A binder for this site has to handle two kinds of chemistry at once: the target's helices present aromatic and aliphatic side chains right beside acidic and basic ones, so it must cover greasy surface without leaving charges buried and unpaired. The target is a crAss001_48 related protein from Paraburkholderia phosphatilytica, possibly a single domain of it, and the binder is a nanobody.

Target sequence: MMSDYQARVIEEFEELSDRLVKLQAFITSSPVHAALPDDERTRLAAQCAAMTTYAYVLLERIKAFGGLAA

Starting nanobody: QVQLQESGGGLEQAGDSLRLSCAASGLTSRNFAIGWFRQAPGKEREFVAYIRWGDGITYYTNSVKGRFTISRDNAKNTVYLQMNSLKPEDTAVYYCARGLVPLNLIDPNTYLYWGQGTQVTVSS

A model of the two together, with the target as the first chain:
């Protein structure tokens, strides 16, 4: 059984992962992204890196709960 | 809650084929992948293949390319690993796992949900 706090961290991780997939797809596949100024493309890459780091931090926190591993 | 169960393991001769199944329940609509990993005695768990649920994109470790095929049946919430041209070095416990697409899907440490494993043994 998982606490309300732990459940919120897991949901945050899942939500962040969905947003990160969308950003990655925009960066890799969107002609709108390809047409952006160099500075904006650099900022989007930095945003992607920051969100990826946050996702790995949340992953480590969830593993520390011990409630998800079989 | 995500739950995964492998089946289809067994004893085979080199050159034979075998199909593993991974039955999943509690899957969400999030962008996830199902991966197959294997662990031989005395070795670390290693990546075999994954399939991204949303778009069906697959990826394989080099030693199984051309021999193994990962596929899915959305209606049955089941992922398959078709293993052709089996070799003794394919002997291992095979695990399926659920991971999230933006993470490094070849790294087993990024997967939170695992099945219990199914033994595949290939004799020469």
């Amino acid at each position: 059984m998982m606490s309300d706090y732990q459940a919120r961290v897991i949901e945050e991780f899942e939500e962040l992962s969905d947003r990160l997939v969308k950003l990655q797809a925009f960066i890799t596949s969107s002609p709108v992204h390809a047409a952006l100024p160099d500075d904006e493309r650099t900022r989007l890459a930095a945003q992607c890196a920051a969100m990826t780091t946050y996702a790995y931090v949340l992953l480590e926190r969830i593993k520390a709960f011990g409630g998800l591993a079989a | 809650q995500v739950q995964l169960q492998e089946s289809g393991g067994g004893l085979e001769q080199a050159g034979d084929s075998l199909r593993l199944s991974c039955a999943a329940s509690g899957l969400t609509s999030r962008n996830f992948a199902i991966g197959w990993f294997r662990q031989a005695p005395g070795k670390e768990r290693e990546f075999v293949a994954y399939i991204r649920w949303g778009d069906g994109i697959t990826y394989y470790t080099n030693s199984v390319k051309g021999r193994f095929t990962i596929s899915r049946d959305n209606a049955k919430n089941t992922v398959y690993l078709q293993m052709n041209s089996l070799k003794p070095e394919d002997t291992a416990v095979y695990y399926c796992a659920r991971g999230l697409v933006p993470l490094n899907l070849i790294d087993p440490n990024t997967y939170l949900y695992w099945g219990q494993g199914t033994q595949v043994t290939v004799s020469s």

Every structure here, and every gain, loss or tie, is a computational estimate rather than a measurement. Numbering runs sequentially along each chain and follows no antibody scheme.

At the start, the nanobody's CDR1 lies near target Asp18 and Val21, while CDR3 reaches from target Glu14 across Phe13 to Tyr56, Leu59 and Lys63. Each trial is compared with the template, meaning the best design so far.

## Trial 1: R98L

R98L is predicted to diminish binding. In the template, CDR3's Arg98 forms a salt bridge with target Glu14. Leucine cannot pair with a carboxylate, and the variant has no reliable docked position, which suggests that the charge pair helps locate the loop.

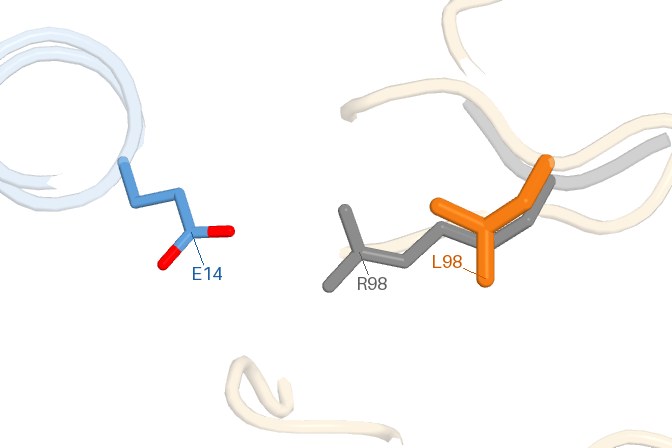
R98L beside target Glu14, with the old side chain in gray, the new one in orange and the target in blue. Dashes in these pictures mark polar contacts in a single prediction; the text goes by what most predictions agree on, which may be fewer bonds.

## Trial 2: T110G

T110G underperforms badly in silico. The binder's Thr110 rests against target Tyr56 and Leu59, and with glycine the complex can no longer be modelled with confidence. Removing the side chain probably costs that packing and may also loosen CDR3.

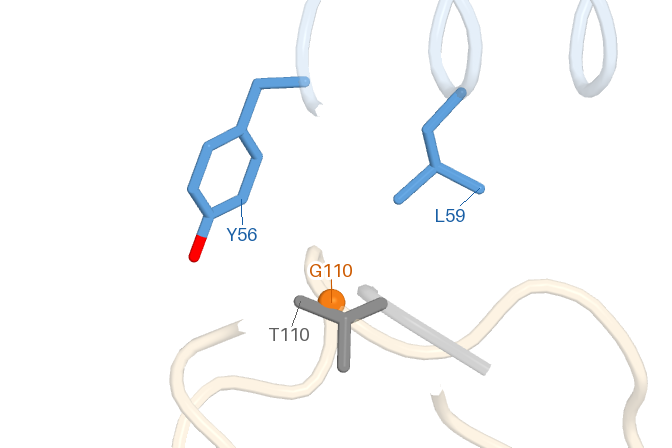
T110G with target Tyr56 and Leu59.

## Trial 3: N31Y

N31Y is superior by the score and becomes the template. In CDR1, Asn31 makes a backbone hydrogen bond to target Asp18 and touches Val21. Tyrosine keeps both interactions and also lies against target Asp18 and Lys22. The likely benefit is that a broad ring covers more of the helix, while its hydroxyl suits the charged surroundings.

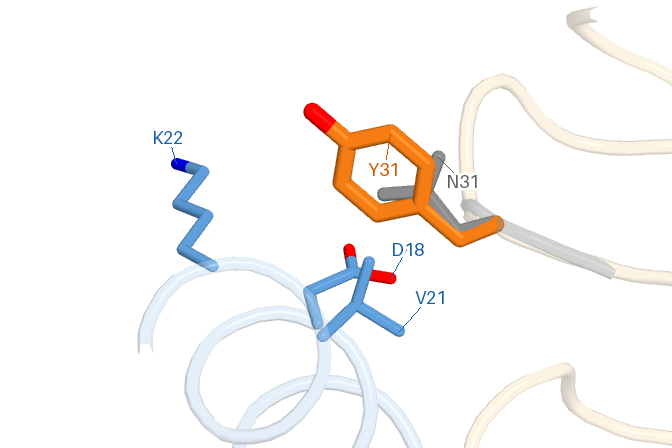
N31Y with target Asp18, Val21 and Lys22.

## Trial 4: P102A

P102A is predicted to boost binding and is carried forward with Tyr31. Pro102 in CDR3 sits against target Ser17, Leu20 and Val21. Alanine gives up Val21 but gains a backbone hydrogen bond to target Gln24. Replacing proline frees an amide NH and relaxes the backbone, either of which could allow that bond.

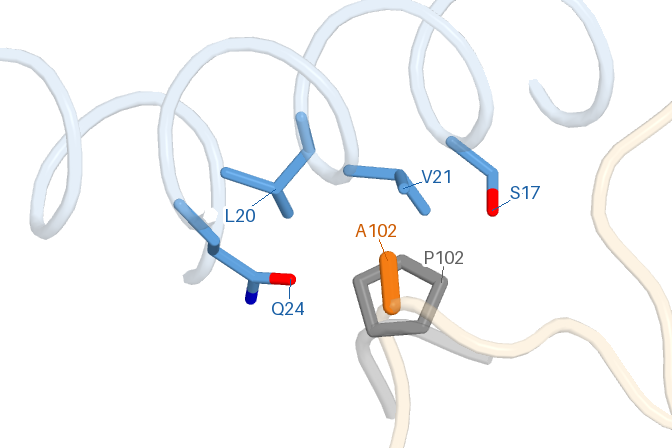
P102A with target Ser17, Leu20, Val21 and Gln24.

## Trial 5: Y31N + L112I

Y31N + L112I is expected to be a weaker binder. Asn31 hydrogen bonds to target Asp18 but lacks the ring's packing against Asp18 and Lys22. In CDR3, the template's Leu112 touches target Phe13, Leu59, Ile62 and Leu68 and shares a main-chain hydrogen bond with Ala69; isoleucine loses Leu59 and that bond. Both swaps thin the interface, so either could be responsible.

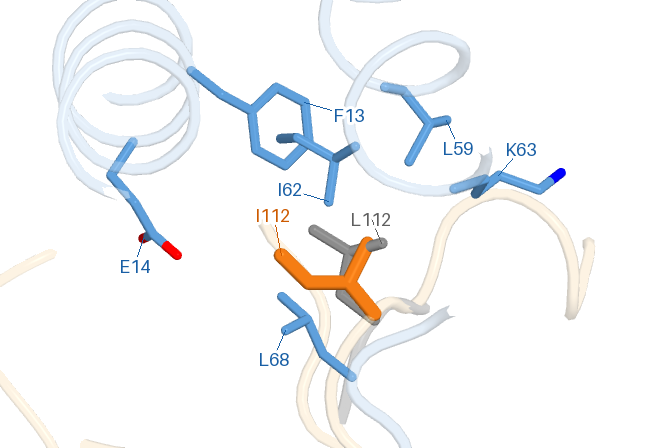
L112I with target Phe13, Glu14, Leu59, Ile62, Lys63 and Leu68.

## Trial 6: P108E

P108E leaves predicted binding about the same and is not adopted. Although position 108 belongs to CDR3, neither proline nor glutamate makes lasting contact with the target.

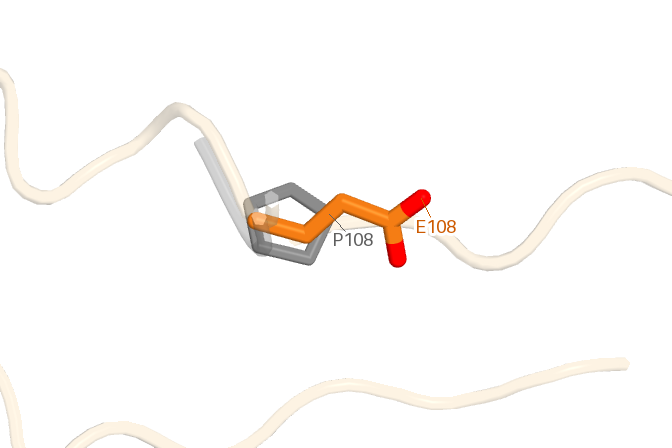
P108E, with no target residue near enough to show.

## Trial 7: L100M + T110R

L100M + T110R is inferior by the score. In CDR3, Leu100 contacts target Phe13, Glu14 and Ser17, and methionine drops Glu14. Arg110 keeps target Tyr56 but loses Leu59. Farther away, the binder's Arg30 loses its salt bridges to target Glu11 and Asp18 and approaches the like-charged Lys22. A new backbone hydrogen bond from Arg30 to Asp18, and contact between binder Leu112 and target Lys63, apparently fail to compensate.

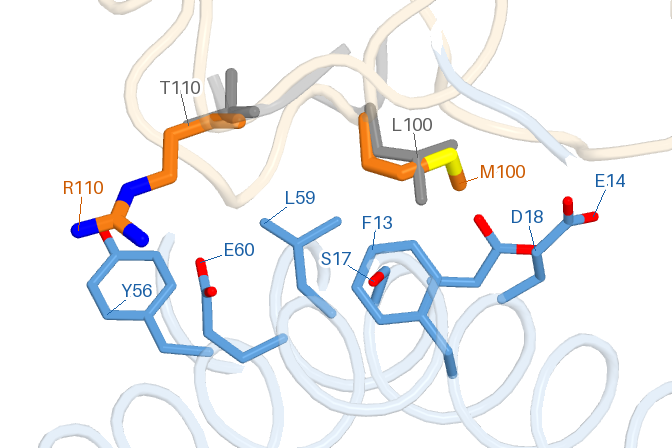
L100M + T110R with target Phe13, Glu14, Ser17, Asp18, Tyr56, Leu59 and Glu60.

## Trial 8: L103Y + T110S

L103Y + T110S is predicted to diminish binding sharply. In the template, CDR3's Leu103 nestles against target Phe13 and Tyr56, and Thr110 against Tyr56 and Leu59. The variant has no dependable binding mode. Tyrosine may crowd the target's rings, and serine lacks threonine's methyl group, but the two effects cannot be separated.

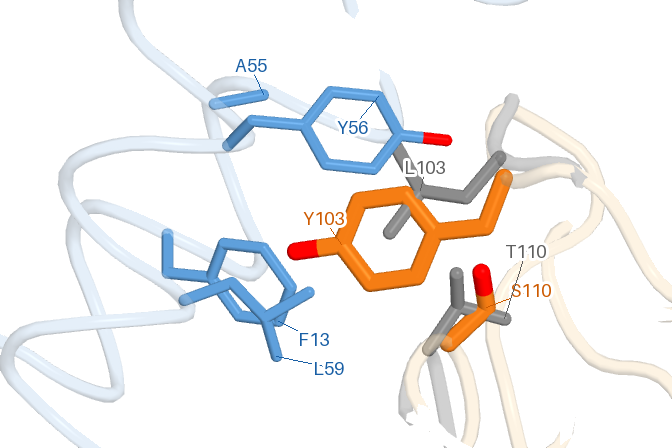
L103Y + T110S laid onto the template's pose, with target Phe13, Ala55, Tyr56 and Leu59.

## Trial 9: R30L + Y31M

With R30L + Y31M, a much weaker binder is expected. The template's Arg30 pairs with target Glu11 and Asp18, while Tyr31 covers Asp18, Val21 and Lys22. The variant cannot be placed confidently. Two nonpolar replacements in CDR1 plausibly make a poor match for this charged stretch of helix.

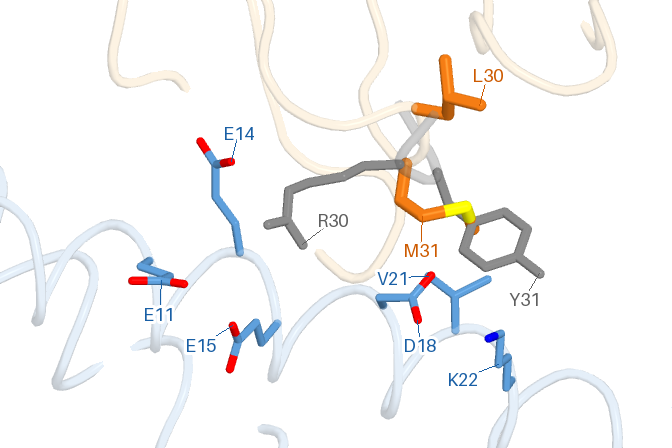
R30L + Y31M with target Glu11, Glu14, Glu15, Asp18, Val21 and Lys22.

## Trial 10: Y31N + L100A

Y31N + L100A underperforms in silico. Asn31 retains only target Val21, and Ala100 merely grazes target Phe13 and Ser17. The binder also loses the salt bridge from Arg30 to target Glu11 and the contact from Ala102 to target Ser17. Shrinking both side chains probably leaves too much helix uncovered.

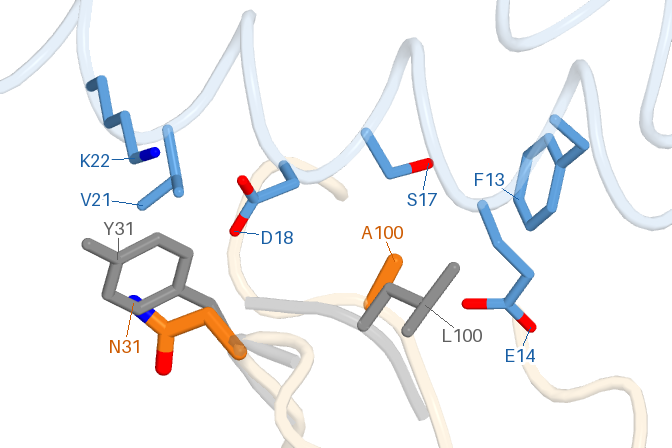
Y31N + L100A with target Phe13, Glu14, Ser17, Asp18, Val21 and Lys22.

## Trial 11: V101P

V101P is far inferior by the score. Proline touches target Val21 just as valine does, but its CDR3 neighbours suffer: Leu100 loses target Glu14, and Ala102 loses target Ser17. Proline's restricted backbone may hold the loop in a shape that fits these particular neighbours poorly.

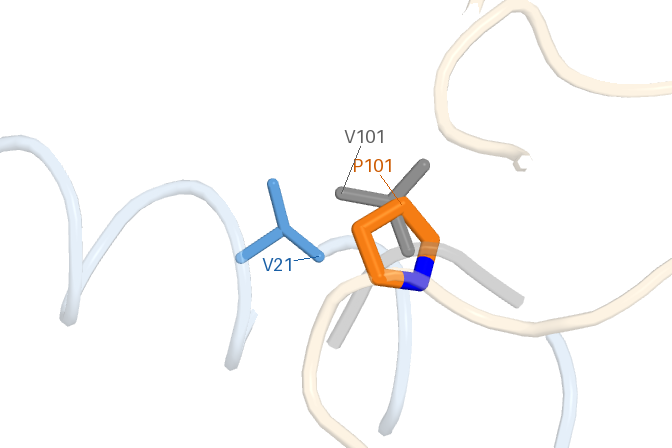
V101P with target Val21.

## Trial 12: L100Y + V101P

L100Y + V101P outperforms the template in silico, and both swaps are carried forward. Tyr100 gives up leucine's contact with target Ser17, but lies against Phe13 and Glu14 and adds a hydrogen bond to Glu14. Pro101 only brushes target Val21 and Gln24, while Ala102 picks up Val21. In CDR1, Ser29 gains a hydrogen bond to target Asp18 as Arg30 loses its salt bridges.

Since V101P alone does so poorly, tyrosine makes the difference in this proline-containing loop, probably by serving both the target's aromatic ring and its acid. Whether Tyr100 needs the proline is untested.

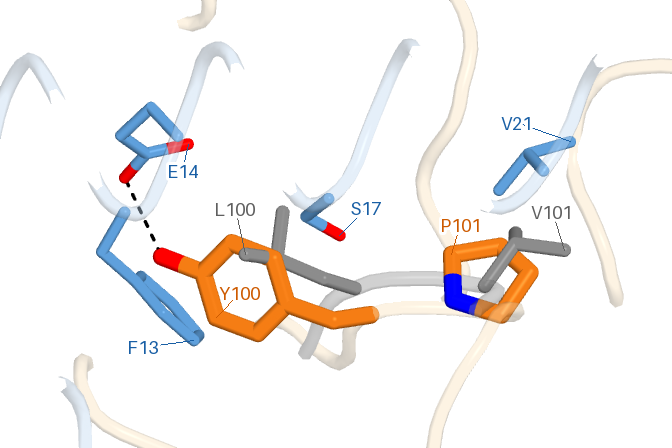
L100Y + V101P with target Phe13, Glu14, Ser17 and Val21.

## Trial 13: T28I + P108E

T28I + P108E is about level by the score, so the template stands. Neither position 28 in CDR1 nor position 108 in CDR3 engages the target consistently, before or after the swaps.

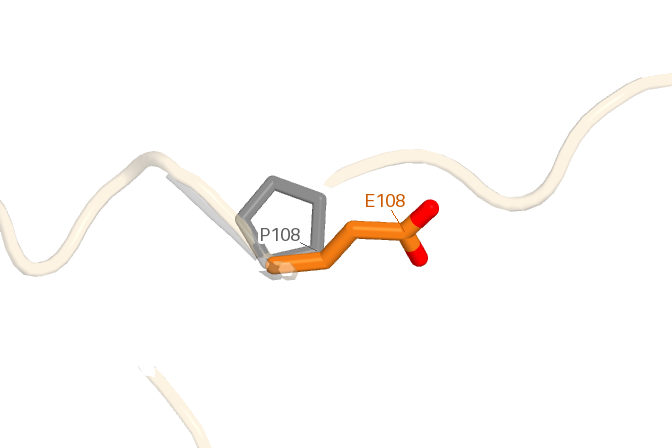
P108E, with no target residue within drawing range.

## Trial 14: G54S

G54S makes no appreciable difference in silico and is left out. This CDR2 position has no persistent target contact as glycine, and serine's hydroxyl finds no partner there either.

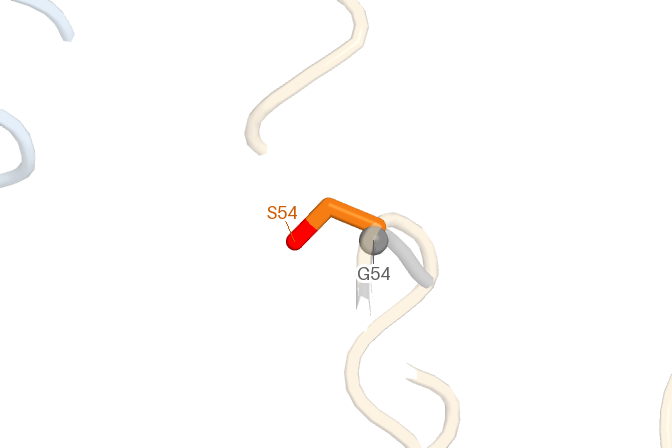
G54S, with no target residue close enough to appear.

## Trial 15: Y113S

Y113S is expected to bind about as well as the template, which stays unchanged. Tyr113, at the end of CDR3, only skims target Ile10 and Glu14, and serine only skims Leu68. A large ring seems to add little when it is so lightly engaged.

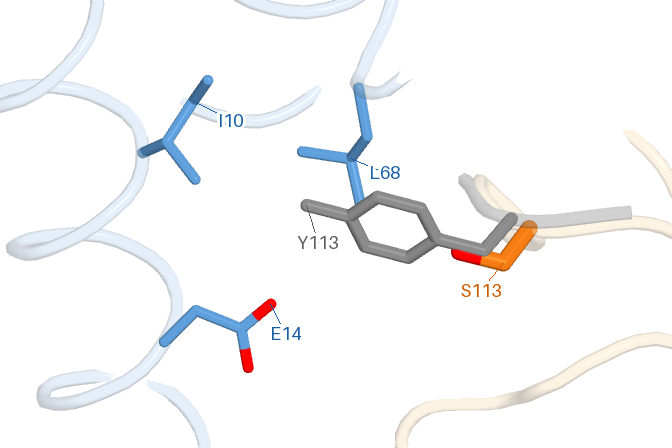
Y113S with target Ile10, Glu14 and Leu68.

## Trial 16: P108E

On the current template, P108E is again predicted to be neutral and is not kept. Glu108 still has no stable partner on the target. The binder's Pro101 settles against target Val21, without evident benefit.

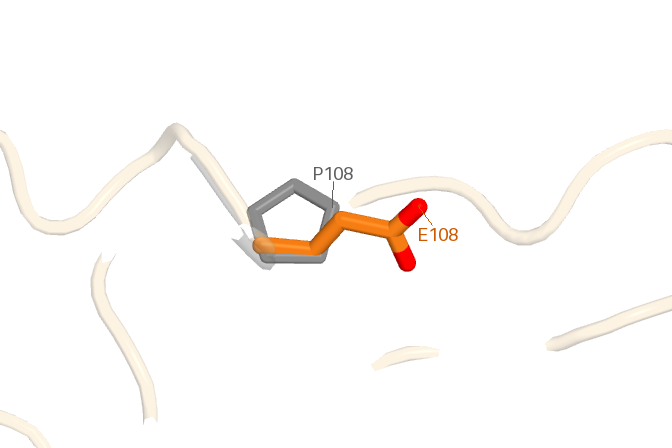
P108E, with no target residue nearby to draw.

## Trial 17: Y100A

Y100A is predicted to diminish binding greatly. Alanine loses the hydrogen bond and packing with target Glu14 and scarcely reaches Phe13 and Ser17. Closer contact between binder Pro101 and target Val21 does not make up for it. As a single swap, this directly supports the importance of the Tyr100 side chain.

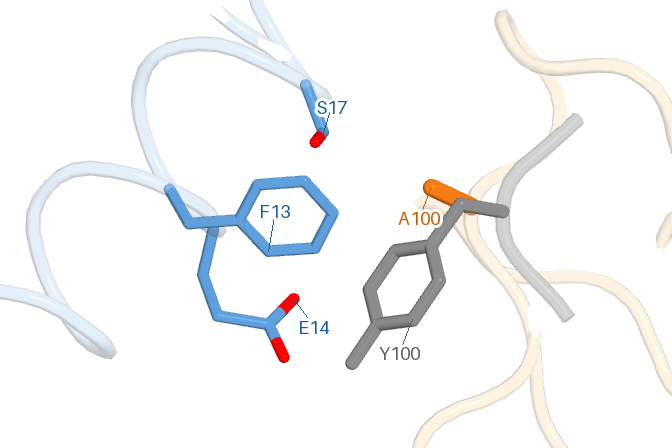
Y100A with target Phe13, Glu14 and Ser17.

## Trial 18: L103R + N104F

L103R + N104F underperforms severely in silico. The template's Leu103 contacts target Phe13 and Tyr56, and Asn104 makes a backbone hydrogen bond to Tyr56. No trustworthy arrangement emerges for the variant. Putting a charge into a hydrophobic patch could be costly, though the bulk of phenylalanine might also be to blame.

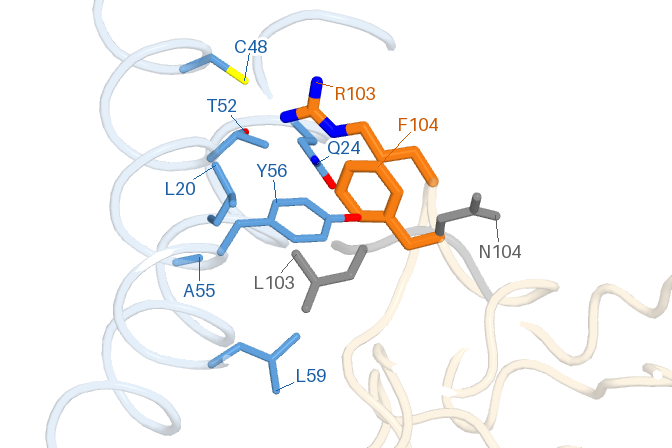
L103R + N104F laid onto the template's pose, with target residues including Leu20, Gln24, Tyr56 and Leu59.

## Trial 19: L103P + Y113P

L103P + Y113P is expected to be a far weaker binder. The swaps replace Leu103, which lies on target Phe13 and Tyr56, and the lightly engaged Tyr113, and the variant's placement is uncertain. Serine is tolerated at 113, so losing that ring is an unlikely cause. Loss of the leucine, or backbone distortion by either proline, is more plausible.

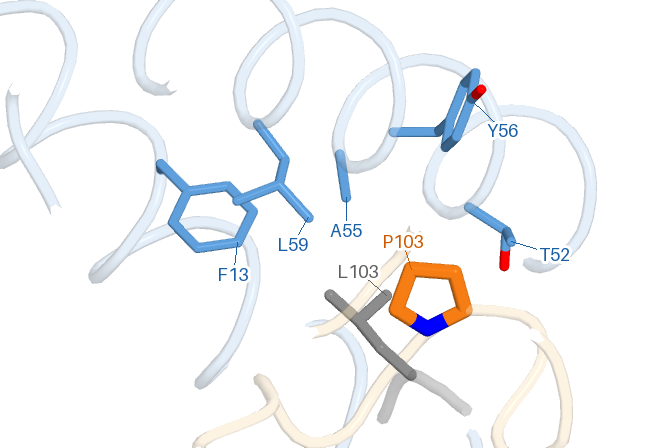
L103P with target Phe13, Thr52, Ala55, Tyr56 and Leu59.

## The resulting design and what the target wants

The best design comes from trial 12 and carries N31Y + L100Y + V101P + P102A. It is far superior to the start by the score, and its interface is predicted with confidence.

Final nanobody: QVQLQESGGGLEQAGDSLRLSCAASGLTSRYFAIGWFRQAPGKEREFVAYIRWGDGITYYTNSVKGRFTISRDNAKNTVYLQMNSLKPEDTAVYYCARGYPALNLIDPNTYLYWGQGTQVTVSS

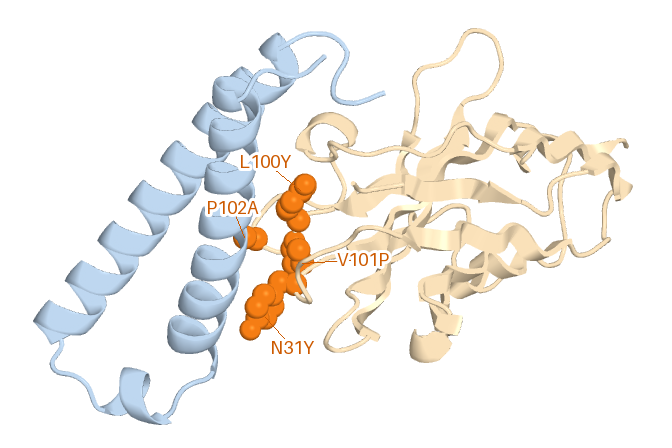
The whole final complex, with the target in pale blue, the binder in pale orange and side chains that differ from the start as orange spheres.

Along the target's acidic helix, the predictions favor side chains that combine packing with polar character. That means binder Tyr31 over target Asp18, Val21 and Lys22, Tyr100 against Phe13 and Glu14, and Arg98 supplying a positive charge to Glu14. Alanine is preferred to proline at binder position 102, where it makes a backbone hydrogen bond to target Gln24. Target Asp18 keeps a polar partner in binder Ser29, although Arg30's salt bridges are gone.

On the hydrophobic patch of target Phe13, Tyr56, Leu59 and Ile62, they favor keeping the binder's Leu103, Thr110 and Leu112, flanked by backbone hydrogen bonds from Asn104 and Asn109. Of these, only Thr110 is tested alone, so the case for the others is less direct.

The swaps tried at binder positions 28, 54 and 108, and serine at 113, matter little. The predictions argue against stripping the side chain from 100 or 110, replacing Arg98 with a nonpolar residue, or making 30 and 31 both nonpolar. They also call for caution with new prolines in CDR3: Pro101 fares badly beside Leu100, yet is accommodated beside Tyr100.